Antibody substitutions against a fructose PTS EIIB domain

The surface this antibody Fv covers is mostly helical and rich in nonpolar side chains, with loops along its edges. It belongs to the EIIB type-2 domain of the fructose-specific PTS EIIB'BC component from Vibrio cholerae serotype O1. Everything said here about structures and binding outcomes is computed rather than measured.

Target: MKIAIVTACPSGVANSIIAAGLLQQASKTLGWEAYIECHSTVIAGHTLSEEEINKADLVILAANGKIDMQRFVGKKVYQSPITACTSDPVGYLKQAAE

Starting design: VH: QVQLQQSGPRLVRPSQTLSLTCAISGDSITSSEILWNWIRQSPSRGLEWLGYTFYSSRWNNDYAVSVKSRITVNPDTSRNQFTLQLNSVTPEDTALYYCARMDIYLGLDYWGQGTLVTVSS VL: QSALTQPASVSGSPGQSITISCTGTSSDEIYLYGISWYQQHPDKAPKVLLYYVLFRDSGVSSRFSGSKSGNTASLTISGLQAEDQADYHCSSWGDGTQTVFGGGTKLTVL

Predicted complex (target, then binder):
């Protein structure tokens, strides 16, 4: 399974990075391929390409605050607060894929 | 395979500048979402993060508060290496110095071999 | 995360299980999900064992496992072997994207 992951937290710097890392490790445990866009005020990270979005079977938006949904039109999207993925990231991804 | 090879002097006198170099093979110093770190270790302080450099549209740095006034970490793209400069050293700066690569989504995945630096008269 | 506290030493006999703790401050629990564990043998650089509390690096034995309860992360080593004798370090994100290390734990295998 191929997933696109967006993490963002306006009030924190490392929170989005930690969430991205947790979901990347959980993806590896499931044998899934993950493309990551992490919003951090300190490190300018990767922005998902149109190709990555098109390849993805599922888009994960683990973020606090509002995310622009335009580039995800027509995709299966699972959206949650950033903290929803922390305690059981593998279970979180399984639930998102249902 | 990523490898980090350290070089530099092992004895530095008090008040002078400590300079160390970390040469990278198997990766590029401009690789995205990778931070290039200096870390030191002493019996009294354990592992202590000193600072990093990384490339994202421009070169970016951050440093530990304890050394921020004295430290510079400089990239050298042409040699694919980065340096530590620590000014005005004292015997408290005696430590085993490591360079290390950090993948921002994993952690410190590759470490240099270490350089024991002694600061004494 | 501003500080991580580890016990200075732990000991165990071959075949036993031991646990090493890494306690952070209670200010932001999400930082404790970013805990990594490193093994360091004498005169060697640290080697990563676990990322994000419980995820093992490639090639790391399943005898090494991690967990978290509240503001304490734990590394458990089951079936202790002589080669497990080493220093063990935890780390997490500090302020911004800085790295914070615990004080380290010397494991002695009796």
């Amino acid at each position: 399974m191929k997933i696109a992951i967006v993490t963002a937290c306006p009030s924190g710097v490392a929170n989005s990075i930690i969430a991205a890392g947790l979901l990347q490790q959980a993806s590896k445990t499931l044998g899934w391929e993950a493309y990551i866009e992490c919003h951090s005020t300190v490190i300018a990270g990767h922005t998902l390409s149109e190709e990555e979005i098109n390849k993805a079977d599922l888009v994960i938006l683990a973020a606090n605050g509002k995310i622009d949904m335009q580039r995800f039109v027509g995709k299966k999207v699972y959206q949650s607060p950033i903290t929803a993925c922390t305690s059981d990231p593998v279970g979180y991804l399984k639930q998102a894929a249902e | 395979q990523v490898q980090l090879q350290q070089s530099g002097p092992r004895l530095v006198r008090p008040s002078q500048t400590l300079s160390l170099t970390c040469a990278i093979s198997g990766d590029s110093i401009t690789s995205s979402e990778i931070l290039w770190n200096w870390i030191r270790q002493s019996p009294s302080r354990g592992l202590e993060w000193l600072g990093y450099t990384f490339y994202s549209s421009r070169w970016n740095n951050d440093y530990a508060v304890s050394v921020k006034s004295r430290i510079t970490v400089n990239p050298d793209t042409s040699r694919n290496q980065f340096t530590l400069q620590l000014n005005s050293v004292t015997p408290e700066d005696t430590a085993l110095y490591y360079c290390a690569r950090m993948d921002i989504y994993l952690g410190l995945d590759y470490w240099g071999q270490g350089t024991l630096v002694t600061v004494s008269s | 995360q501003s500080a991580l506290t580890q016990p200075a030493s732990v000991s165990g006999s071959p075949g036993q299980s031991i646990t090493i703790s890494c306690t952070g401050t209670s200010s932001d629990e999400i930082y404790l999900y970013g805990i990594s564990w490193y093994q360091q043998h004498p005169d060697k650089a640290p080697k990563v064992l676990l990322y994000y509390v419980l995820f093992r690096d490639s090639g790391v034995s399943s005898r090494f496992s991690g967990s978290k309860s509240g503001n304490t992360a734990s590394l458990t080593i089951s079936g202790l072997q002589a080669e497990d004798q080493a220093d063990y370090h935890c780390s997490s994100w500090g302020d911004g994207t800085q790295t914070v290390f615990g004080g380290g734990t010397k494991l002695t295998v009796l």

Numbering runs sequentially along each chain. Binder residues are marked heavy or light, and each variant is compared with the incumbent, the best design so far.

What happens with heavy M102→L / light T97→L, in CDR-H3 and CDR-L3?

Prediction: The variant scores above the start and becomes the incumbent. Light T97 touched target V42, whereas leucine also reaches V13 and I43. Heavy 102 makes no lasting contact before or after. Better coverage of a nonpolar patch is a plausible cause, though neither substitution is tested alone.

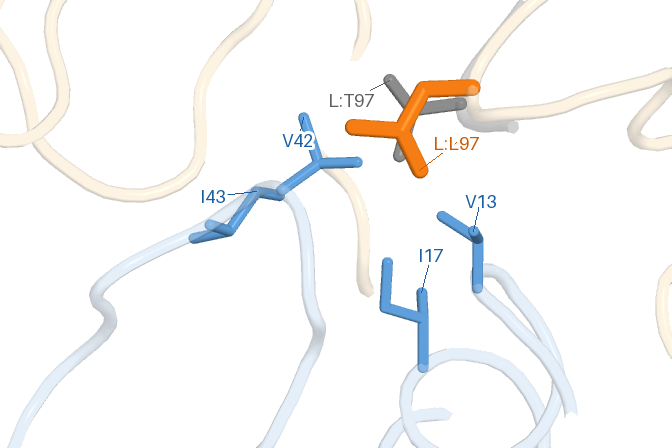
Light T97→L, with the old side chain gray, the new one orange, and target V13, I17, V42 and I43 blue. These views use one predicted model apiece and draw its polar contacts as dashes; only those that persist from model to model count as bonds in the text.

Does one added methyl group matter, with light G34→A in CDR-L1?

Prediction: Predicted affinity rises slightly, and the alanine is kept. Glycine only grazed target I18, while alanine rests against it, probably filling a small gap beside the helix.

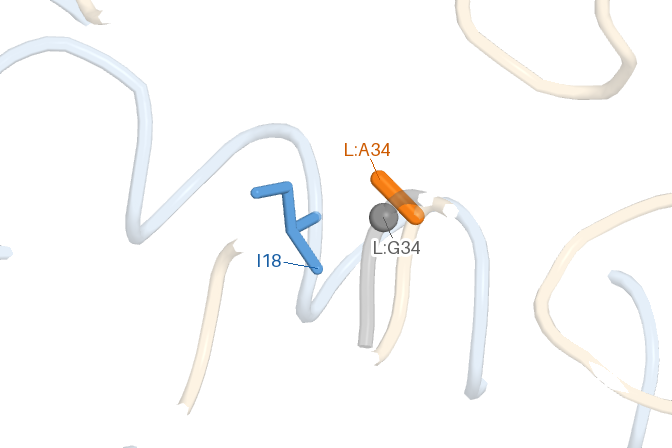
Light G34→A beside target I18.

What if heavy E33→N removes a charge from CDR-H1?

Prediction: The variant scores about level with the incumbent, which stays. Glutamate lay against target G45, and asparagine merely brushes I43. The charge appears dispensable at this loop.

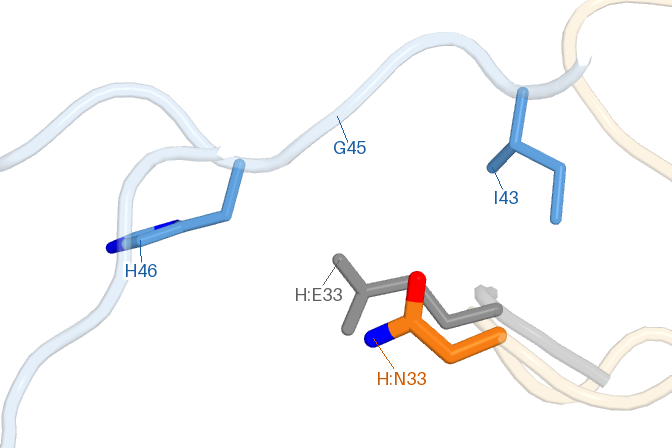
Heavy E33→N with target I43, G45 and H46.

How does heavy I104→V / light D28→S fare, shortening side chains in CDR-H3 and CDR-L1?

Prediction: It is predicted to weaken binding and is set aside. Heavy I104 touched target I17, and valine meets A14, I17 and I18, while light 28 loses its faint contact with target N15. The antibody also sits differently, so valine's extra neighbours need not mean a better fit. Either substitution could be responsible.

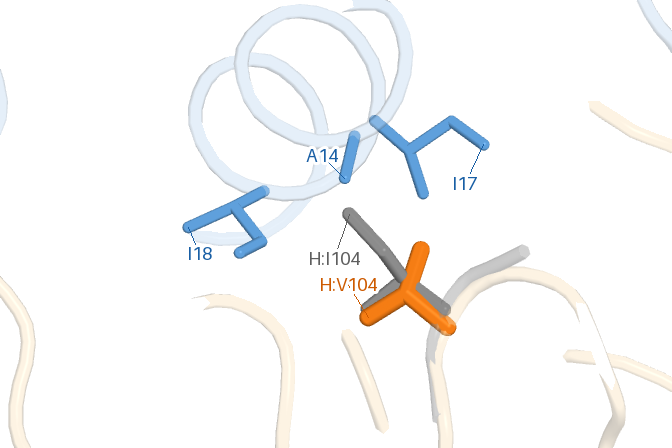
Heavy I104→V with target A14, I17 and I18, the old binder overlaid on the new pose.

What comes of a smaller aromatic in CDR-L3, light W93→F?

Prediction: Modelled binding is essentially unchanged, and tryptophan stays. Both side chains press on target I17 and I18, suggesting that a single ring covers this pair adequately.

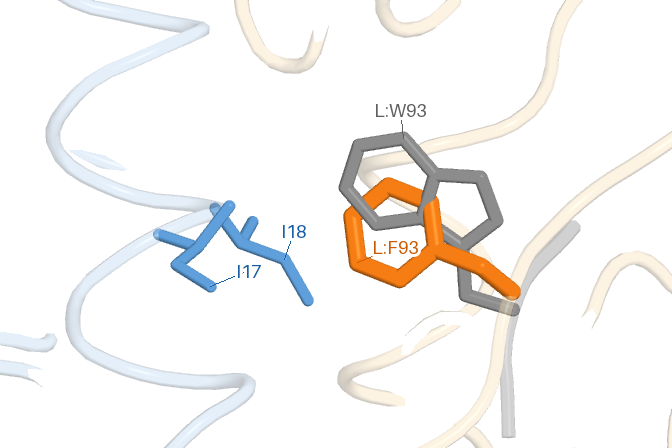
Light W93→F against target I17 and I18.

And if light Y31→S removes a ring from CDR-L1?

Prediction: The result is roughly a tie, so the incumbent stands. Tyrosine covered target A14 and I18, while serine scarcely reaches I18. Other contacts shift and may compensate, including a new hydrogen bond from heavy S56 to the backbone of target V42.

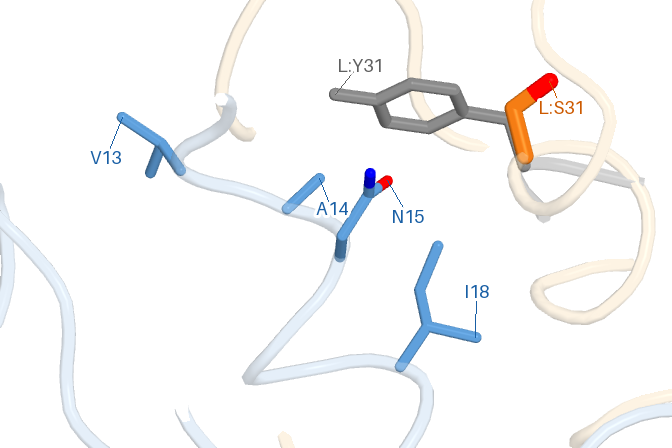
Light Y31→S with target V13, A14, N15 and I18.

What about trimming its neighbour, light I30→A?

Prediction: Predicted affinity falls, and isoleucine is retained. It spanned target N15, I18 and T86, whereas alanine only skims the first two. Light Y31 and A34 also come away from I18. Alanine seems too short to bridge these two helical stretches.

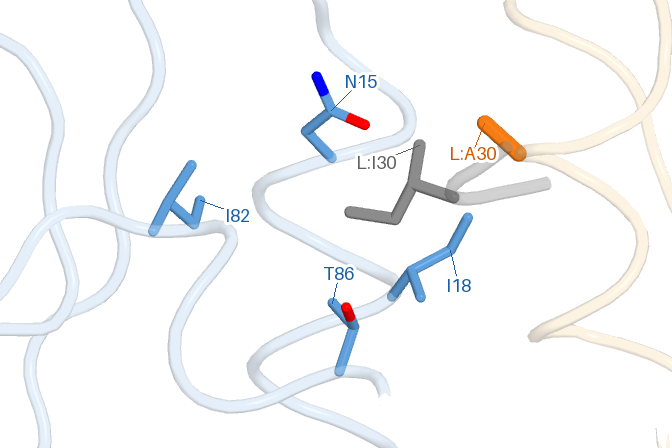
Light I30→A with target N15, I18, I82 and T86.

How does an isomer, light I30→L, compare?

Prediction: It too scores below the incumbent and is dropped. Leucine meets the same target residues, N15, I18 and T86, so its own contacts do not explain the result. Its different branching may unsettle nearby packing, since light Y31 loses target A14.

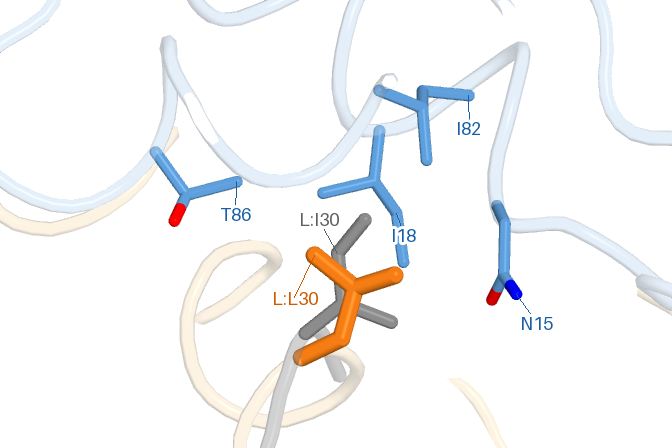
Light I30→L with target N15, I18, I82 and T86.

What does an added hydroxyl do in CDR-H2, with heavy F54→Y?

Prediction: Computed affinity hardly moves, and phenylalanine remains. Tyrosine keeps the contact with target I43, adds one with V42 and hydrogen-bonds to the V42 backbone. That bond may only repay the cost of taking polar groups out of water.

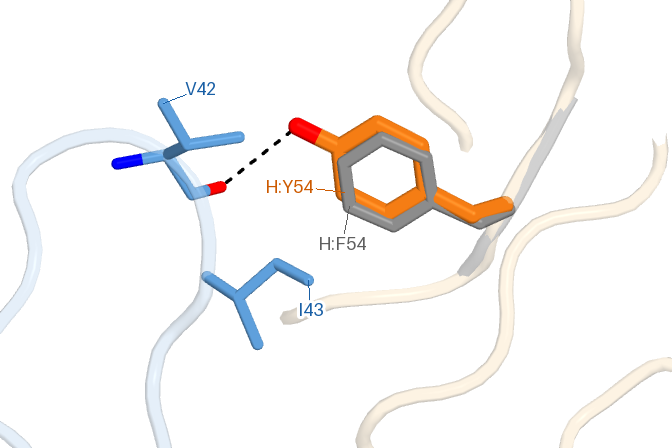
Heavy F54→Y beside target V42 and I43.

Where would you place heavy S56→E / light Y33→L, in CDR-H2 and CDR-L1?

Prediction: It scores far below the incumbent and is discarded. Heavy 56 still touches target I43, but its hydrogen bond moves from the backbone of A44 to that of G45. Light 33 keeps target L22 and T86 but loses S87. Heavy Y105 also gives up its contact with target Q24 and its backbone hydrogen bond to Q25. The new charge, the missing ring or both could be at fault.

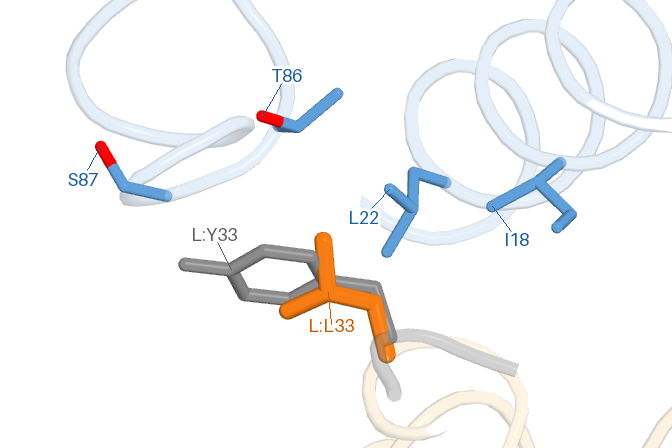
Light Y33→L with target I18, L22, T86 and S87.

What follows when light L54→R puts a positive charge in CDR-L2?

Prediction: It is predicted to boost binding slightly and is carried forward. Leucine had no persistent contact, and arginine just brushes target S87, which explains little. Attraction toward the adjacent target D88 is one possibility.

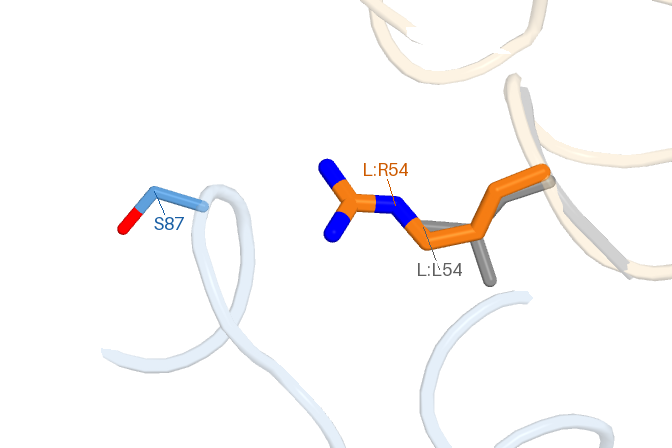
Light L54→R near target S87.

How about larger side chains in CDR-L1 and CDR-L3, light I30→Y / light G96→K?

Prediction: The pair scores about even with the incumbent and is not adopted. Tyrosine retains target N15, I18 and T86, while light 96 trades glancing contacts with target V13 and A14 for one with V42. Light R54 gains a salt bridge to target D88, but light Y31 and A34 lose their packing. These effects may cancel.

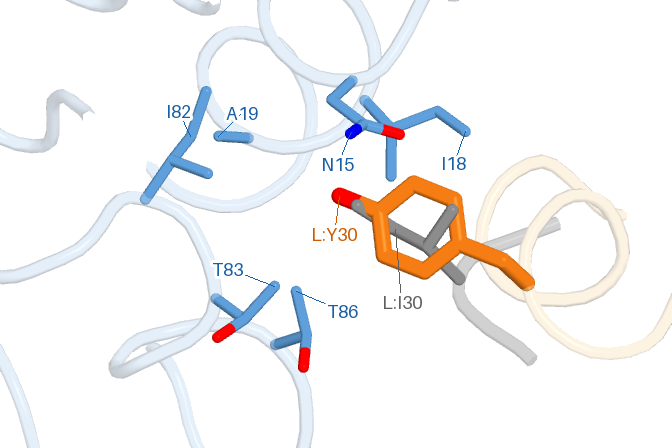
Light I30→Y among target N15, I18, A19, I82, T83 and T86.

What happens when light Y31→M / light Y33→N replaces both CDR-L1 tyrosines?

Prediction: Predicted affinity falls sharply, and the incumbent holds. The antibody adopts a different pose. Light 31 leaves target A14 and I18 without finding a stable partner. Light 33 moves from target L22, T86 and S87 to I43 and A44, hydrogen-bonding to the A44 backbone. Because serine was tolerated at light 31, suspicion falls on light 33, though no variant isolates it.

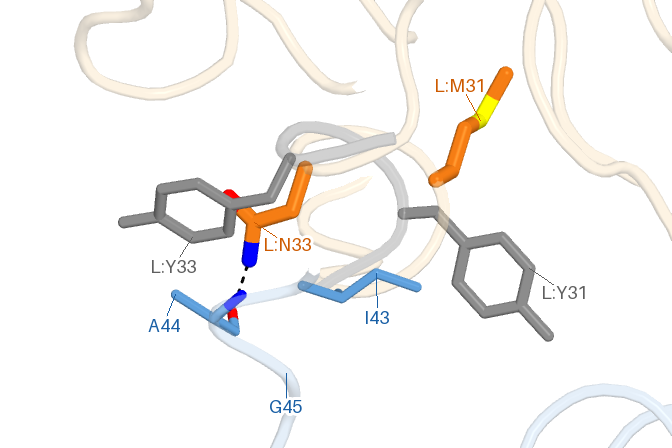
Light Y31→M / light Y33→N with target I43, A44 and G45, the old binder overlaid on the new pose.

What does a negative charge do in CDR-H3, with heavy L106→E?

Prediction: It is predicted to strengthen binding slightly and joins the incumbent. Leucine only grazed target Q24 and Q25, whereas glutamate forms a salt bridge with K28. A carboxylate probably suits this polar end of the helix better.

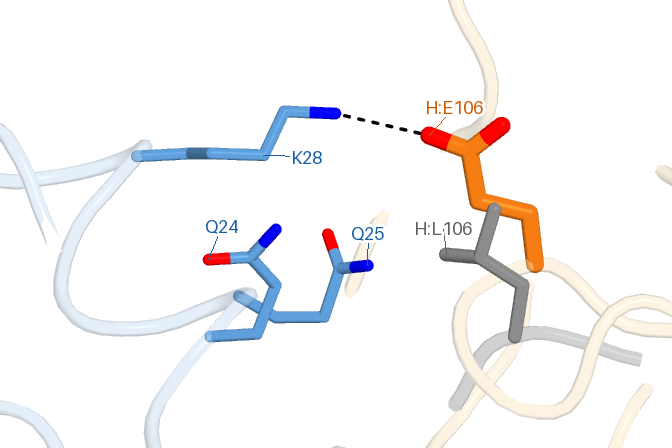
Heavy L106→E with target Q24, Q25 and K28.

The best design overall carries heavy M102→L / heavy L106→E / light G34→A / light L54→R / light T97→L. It scores far above the start, and its interface is predicted with confidence.

Final design: VH: QVQLQQSGPRLVRPSQTLSLTCAISGDSITSSEILWNWIRQSPSRGLEWLGYTFYSSRWNNDYAVSVKSRITVNPDTSRNQFTLQLNSVTPEDTALYYCARLDIYEGLDYWGQGTLVTVSS VL: QSALTQPASVSGSPGQSITISCTGTSSDEIYLYAISWYQQHPDKAPKVLLYYVRFRDSGVSSRFSGSKSGNTASLTISGLQAEDQADYHCSSWGDGLQTVFGGGTKLTVL

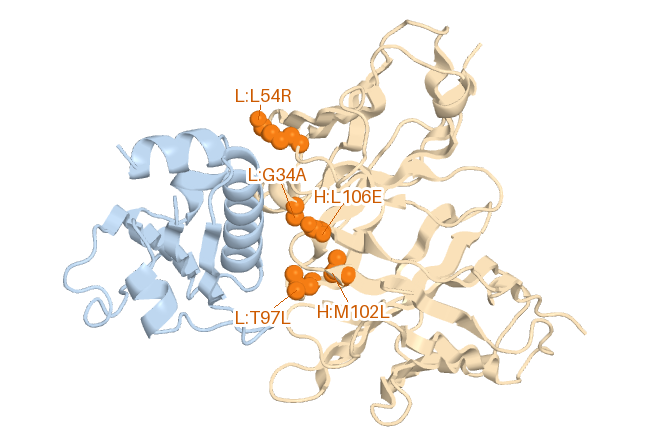
The final complex, with the target pale blue, the binder pale orange and side chains that differ from the start as orange spheres.

What, then, does this target want? The predictions favor nonpolar coverage of its helical face. Target I17 is met by heavy I104 and light W93 and L97, and target I18 by light I30, Y31, A34, Y52 and W93. Farther along lie the aromatic rings of heavy Y105 and light Y33 and F55. At the edges, the models favor heavy F54 and light L97 against target V42 and I43, heavy S56 bonding to the target A44 backbone, an acid at heavy 106 facing target K28, and arginine at light 54.

They tolerate asparagine at heavy 33, tyrosine at heavy 54, serine at light 31 and phenylalanine at light 93, without gain. They disfavor alanine or leucine at light 30, the joint shortening of heavy 104 and light 28, and above all the paired substitutions that remove light Y33.